# Redesigning a nanobody against an aldehyde-activating protein

Our target was the aldehyde-activating protein from *Achromobacter aloeverae*.

Target sequence: MKGTCLCGAVSVTAADSRSIGACHCGYCRRWGGGPLLAVHCGPDAVFVGQDQISVYRSSDWAERAFCAKCGAHLYYKLLADGHYFIPAGLLDTTDFQLDSQIYIDKKPPYYDFANQTPTMTEQQVIDAYAPKPSE

Starting nanobody, numbered sequentially along the chain: QVQLQESGGGLEQPGGSLRLSCATSGVISSFSVMGWYRQAPGKQRELVATFNVFGDIKYADFVEGRFTISRDNAKNTVYLQMNGLRPEDTAVYYCHASKLSPSSLKITDYWGQGTQVTVSS

The predicted pose of the binder on its target:
């Protein structure tokens, strides 16, 4: 898959994926003005125009990046494994399905997606990344 | 289908060291949580050490700084360095991985066959 920022200064080539996950958390909504509709592209995304990429360390575990010229959001990156989550709107294809929603309890009441998807609350997300309980 | 295979167990004396390895057929970075559990005869399986995709590391209280979990993403291998071994560390040590499917939000658990660690009393 390929994508380009609004001004053309930054482009990306990423692994193919058809699945969009929506994140309704406060960080994603503050960053982009709405839920992040992300494509999980794994660790192998390649960016051209790296000198025009601004990176913000948004937490101990993540970076968020945008084009320094036009402000287009480029990725969320998990630092431990280097995985990229790319806004679906950055990518040239529209051949995606919205398959899941996380932080559904943090979604404001003024919107809903018509899509019927599995969901997780904040606590369910925390539990999915917590140690498995002893037996 | 993901497979986990432990190695590096064996017999050791008190105060000794062992390094456990867990080779995975899957990509380590695709797992939500990975780690080590142990089970002594007649006891429940208990947490030893884990890490998650966010970089959080957790050790059970009984580890007391003696064990270190680590990974090599390029080799798809997770390690447990065990120092200061005690007789009460005698158990079968299991590698565990948990995967959150992003499209279905289902959680799948994978377990290795276990490797025996025996510390003489």
């Amino acid at each position: 898959m390929k994508g380009t920022c609004l001004c053309g200064a930054v482009s990306v080539t990423a692994a193919d994926s058809r699945s969009i996950g929506a994140c309704h958390c406060g960080y994603c909504r503050r960053w982009g003005g709405g839920p992040l509709l992300a494509v999980h592209c794994g660790p192998d995304a390649v960016f051209v125009g790296q000198d025009q990429i601004s990176v913000y360390r948004s937490s101990d575990w993540a970076e968020r990046a945008f084009c320094a010229k036009c402000g287009a959001h480029l990725y969320y990156k998990l630092l431990a494994d280097g995985h990229y989550f790319i806004p679906a709107g950055l990518l040239d294809t529209t051949d995606f399905q919205l398959d899941s929603q996380i932080y559904i309890d943090k979604k404001p009441p003024y919107y809903d997606f018509a899509n019927q998807t599995p969901t997780m609350t904040e606590q369910q997300v925390i539990d999915a990344y917590a140690p498995k309980p002893s037996e | 289908q993901v497979q986990l295979q432990e190695s590096g167990g064996g017999l050791e004396q008190p105060g000794g060291s062992l390094r456990l390895s867990c080779a995975t057929s899957g990509v380590i970075s695709s797992f939500s949580v990975m780690g080590w559990y142990r089970q002594a005869p007649g006891k429940q399986r208990e947490l030893v050490a884990t890490f998650n995709v966010f970089g959080d590391i957790k050790y059970a209280d009984f580890v007391e700084g003696r064990f270190t979990i680590s990974r090599d993403n390029a080799k798809n291998t997770v390690y447990l360095q065990m120092n200061g071994l005690r007789p009460e560390d005698t158990a079968v040590y299991y590698c565990h991985a948990s995967k959150l499917s992003p499209s279905s939000l289902k959680i799948t658990d994978y377990w290795g066959q276990g490797t025996q660690v025996t510390v003489s009393s």

Nothing here was measured at the bench: every structure and every effect on binding was a model's prediction.

## The CDR loops and the target's strands and helix

The first trial was S30T/S103G, and predicted binding was, tentatively, unchanged. In CDR1, neither serine nor threonine at position 30 held a lasting contact. In CDR3, S103 had rested against target D99, whereas glycine only grazed D99, S100 and P118. That serine apparently contributed little, and the starting design remained the running best.

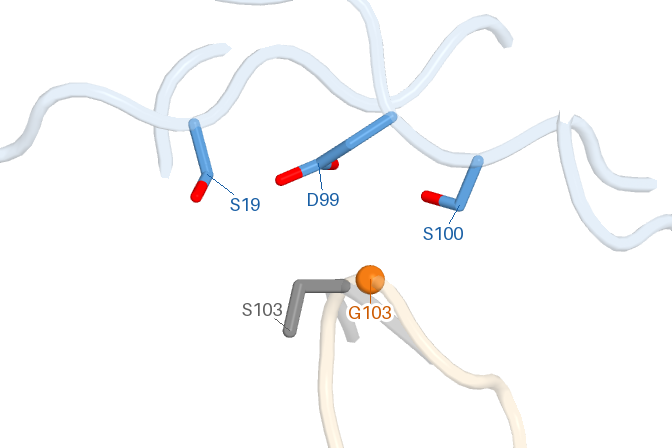
S103G, with the old side chain in gray, the new residue in orange, and target S19, D99 and S100 in blue. Dashes in these pictures mark polar contacts in a single prediction; the text counts only contacts that most of the models share.

With S103Y, the modelled association seemed to deteriorate. The tyrosine kept the contact with target D99, reached S19, I20 and H40, and hydrogen-bonded to the H40 backbone. So extra contacts did not mean a better design. Perhaps fitting the large ring cost more than it returned.

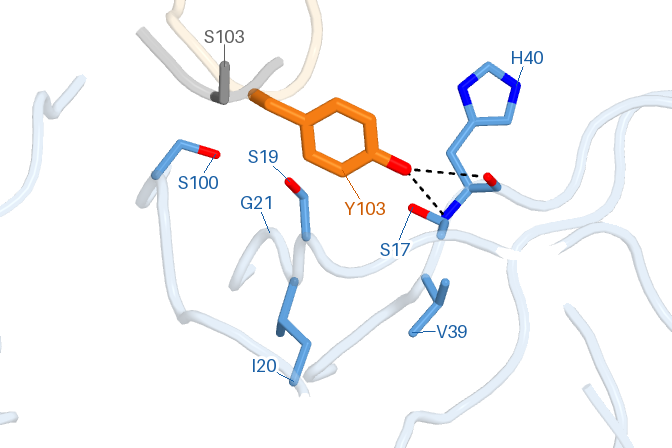
S103Y beside target S19, I20 and H40.

With N52V applied, predicted binding was sharply reduced. In CDR2, N52 had lain against target Y129 and hydrogen-bonded to its backbone. A valine side chain cannot make that bond, a plausible cause, although this variant could not be placed reliably on the target.

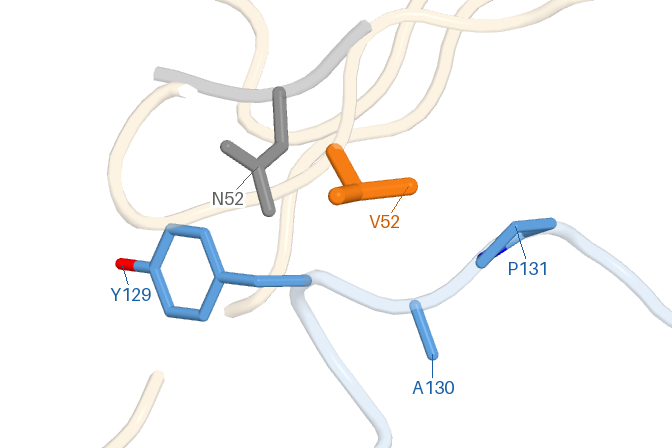
N52V laid onto the earlier design's pose, with target Y129, A130 and P131.

Applied to the running best, G55D was computed to be binding-neutral. Neither glycine nor aspartate at this CDR2 position engaged the target consistently. Framework R45 picked up packing against target E135, to no evident benefit, and the mutation was not kept.

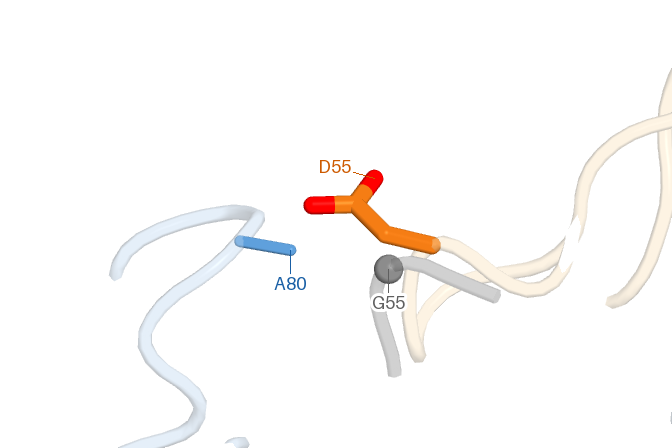
G55D with target A80.

S29K/L105W likely made a much looser binder, according to the prediction. In CDR1, S29 had touched target D81 and hydrogen-bonded to H83, while lysine merely brushed A80 and D81. In CDR3, L105 had nestled among target S100, I102, P118, T119 and M120, and tryptophan lost P118 and T119. The backbone hydrogen bond from binder P102 to target S100 also went. Either mutation could have been responsible.

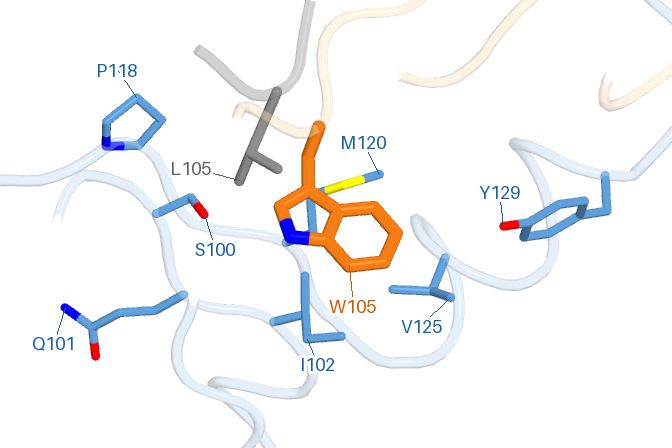
L105W among target S100, I102, P118 and M120.

After N52A, computed binding fell steeply, and no trustworthy complex emerged. Alanine, like valine, lacks the amide that had bonded to the backbone of target Y129. Since a small side chain fared poorly too, the missing bond looked a better explanation than crowding by valine's branch.

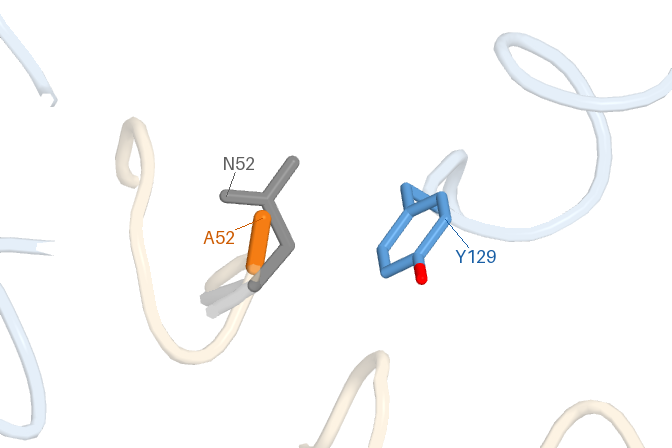
N52A laid onto the earlier design's pose, with target Y129.

With S29H/S32V, both in CDR1, the predicted association seemed to hold. Histidine gave up the serine's contacts with target D81 and H83, while V32 leaned on target Y129 as S32 had. The hydrogen bond from position 29 thus appeared dispensable, at least in this pairing. The running best did not change.

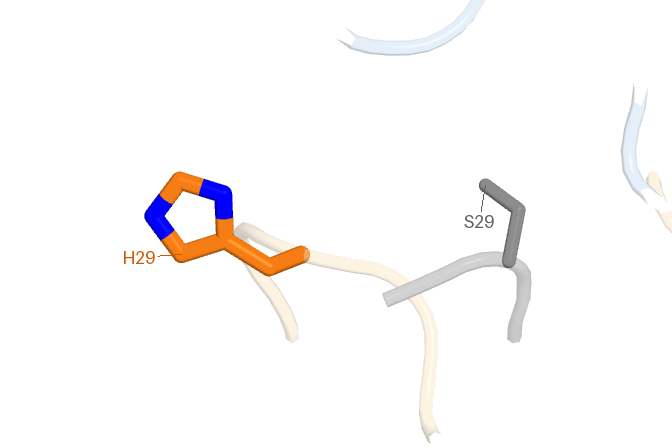
S29H, with the old binder laid onto the new pose and no target residue near enough to draw.

## Around target M120, Y129 and K132

With L100R/L105Q applied, binding was expected to be greatly reduced. These CDR3 leucines had shared target M120, with binder L100 also covering target Y129. The variant had no dependable pose, but putting a charge and an amide on a largely nonpolar patch presumably spoiled the fit.

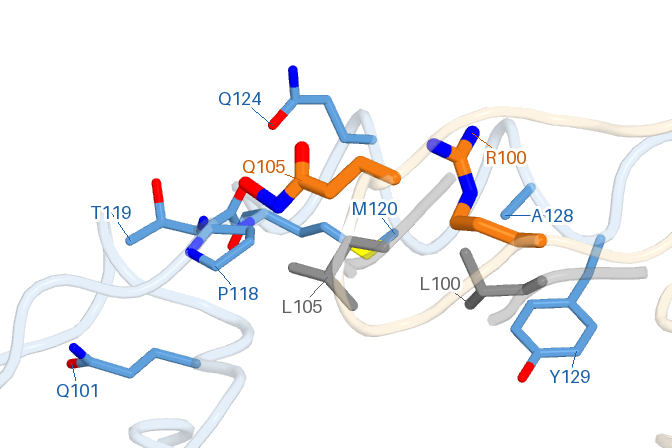
L100R/L105Q near target P118, M120 and Y129.

Applied to the running best, V53R/D109E strongly disfavored modelled binding. V53 in CDR2 had touched target Y129, and D109 in CDR3 had formed a salt bridge with target K132. Arginine adds bulk and charge, while glutamate keeps the acid but moves it outward. With the variant's placement uncertain, the two effects could not be separated.

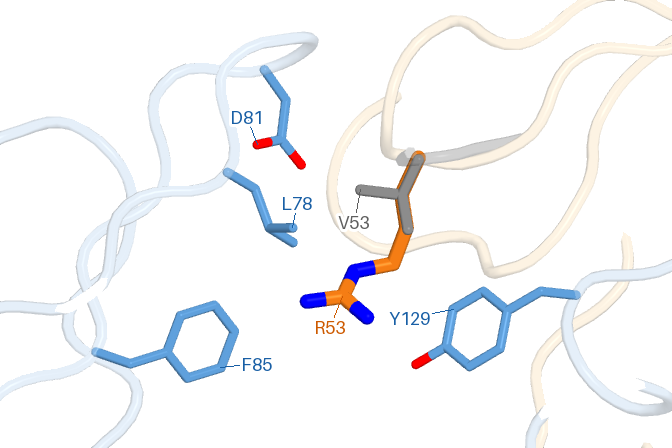
V53R laid onto the earlier design's pose, with target L78, D81, F85 and Y129.

After V33I/S104T, predicted binding was, tentatively, improved. In CDR1, V33 had contacted target Y129 and A130, and isoleucine, one carbon larger, also reached P131. Position 104 in CDR3 only skimmed target P118 before and after. Elsewhere, framework R71 gained a salt bridge to target D81 and binder I107 met target M120, although binder L47 lost its hydrogen bond to target S134 and binder N52 its packing on Y129.

Fuller nonpolar packing by isoleucine was a reasonable explanation, but neither mutation was tried alone. Both were carried forward in the new running best.

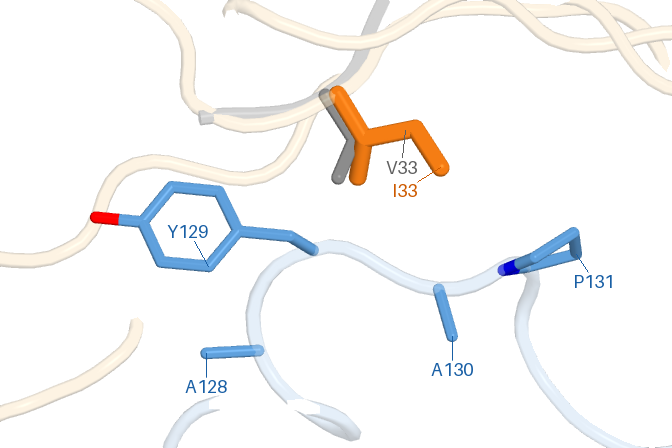
V33I beside target Y129, A130 and P131.

L100F was predicted to make a looser binder than this running best. Phenylalanine kept the leucine's contacts with target M120 and Y129 and added A128. However, the new salt bridge disappeared, binder V53 left target L78, and binder S103 left target D99. The ring may have nudged the nanobody away from its other contacts.

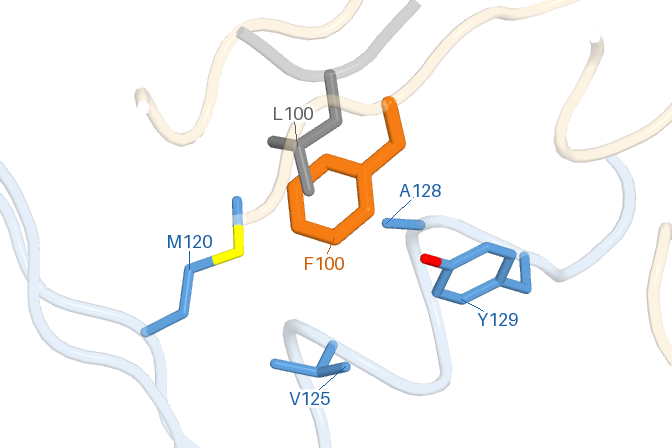
L100F among target M120, A128 and Y129.

With S32V, the computed association seemed to deteriorate badly. Valine still lay against target Y129, but binder L100 lost its hold on that tyrosine and R71 lost its salt bridge. Recall that S32V had been tolerated alongside S29H in the starting design. Its effect apparently depended on context, possibly on the bulkier I33 now next door.

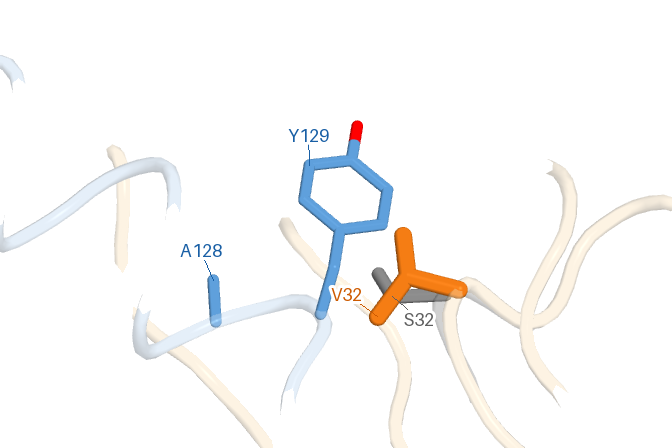
S32V beside target A128 and Y129.

With N52M/L100M applied, modelled binding was severely reduced, and the complex could not be positioned with confidence. Methionine removed the amide that had bonded to target Y129, and also replaced the leucine lying against M120 and Y129. The earlier trials at binder position 52 suggested that this mutation could suffice, so we learned little about L100M.

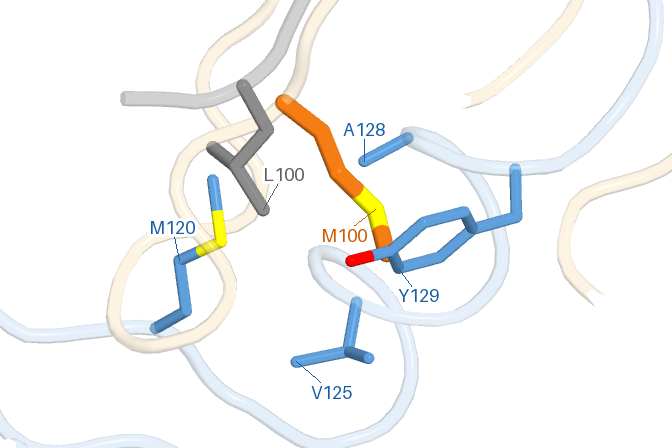
L100M laid onto the earlier design's pose, with target M120, A128 and Y129.

## CDR3 and the surface facing it

Applied to the running best, L100Y disfavored predicted binding. Like phenylalanine, tyrosine kept target M120 and Y129 and added A128, whose backbone also gained a hydrogen bond from binder S32. But binder S29 lost its packing on target D81, R71 lost its salt bridge, and V53 again parted from target L78. Both rings thus pointed to a size or shape limit here.

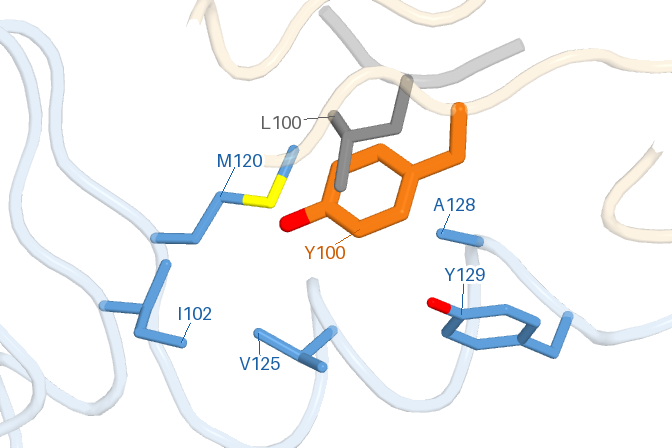
L100Y among target I102, M120, A128 and Y129.

P102Y likely made a tighter binder than the running best, by the model's estimate. Binder P102 had offered only a backbone hydrogen bond to target S100. Tyrosine preserved it and settled against target H40 and F85, while binder S29 gained a backbone hydrogen bond to target H83. The ring probably suited these two aromatic neighbors, which proline had left unused. The mutation was kept.

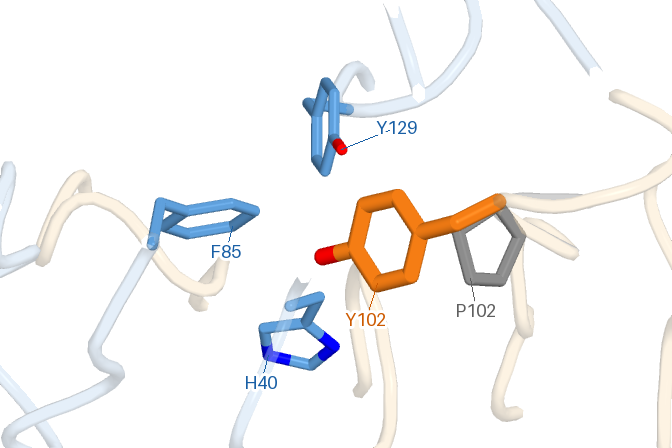
P102Y with target H40, F85 and Y129.

## The interface as a whole

The best design overall was V33I/P102Y/S104T, predicted to bind far better than the starting nanobody.

Final sequence: QVQLQESGGGLEQPGGSLRLSCATSGVISSFSIMGWYRQAPGKQRELVATFNVFGDIKYADFVEGRFTISRDNAKNTVYLQMNGLRPEDTAVYYCHASKLSYSTLKITDYWGQGTQVTVSS

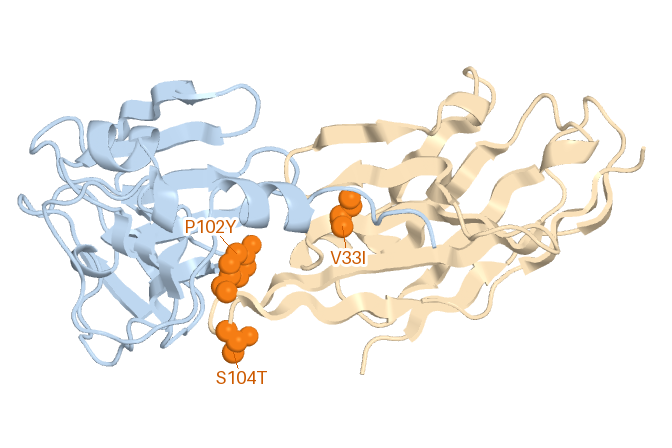
The final complex, with the target in pale blue, the binder in pale orange, and side chains that differ from the start as orange spheres.

So what did this target want from a binder? The predictions favored moderately sized aliphatic side chains around target M120 and Y129 to P131: leucines at binder positions 100 and 105, and isoleucine at 33, which arrived together with T104. They also favored asparagine at 52, bonded to the backbone of target Y129, and tyrosine at 102, against target H40 and F85.

Around these, binder V53 and F54 covered target L78 and Y129, R71 paired with target D81, and binder Y37, H96, D109 and W111 surrounded target K132. None of those positions was mutated alone, so their individual worth stayed open.

The predictions argued against replacing N52, against aromatic rings at 100 and tyrosine at 103, and against valine at 32 once V33I/S104T was in place. Replacements at 53, 105 and 109 fared poorly too, though only tested in pairs. Added bulk was favored where it reached unused surface while leaving most existing contacts intact.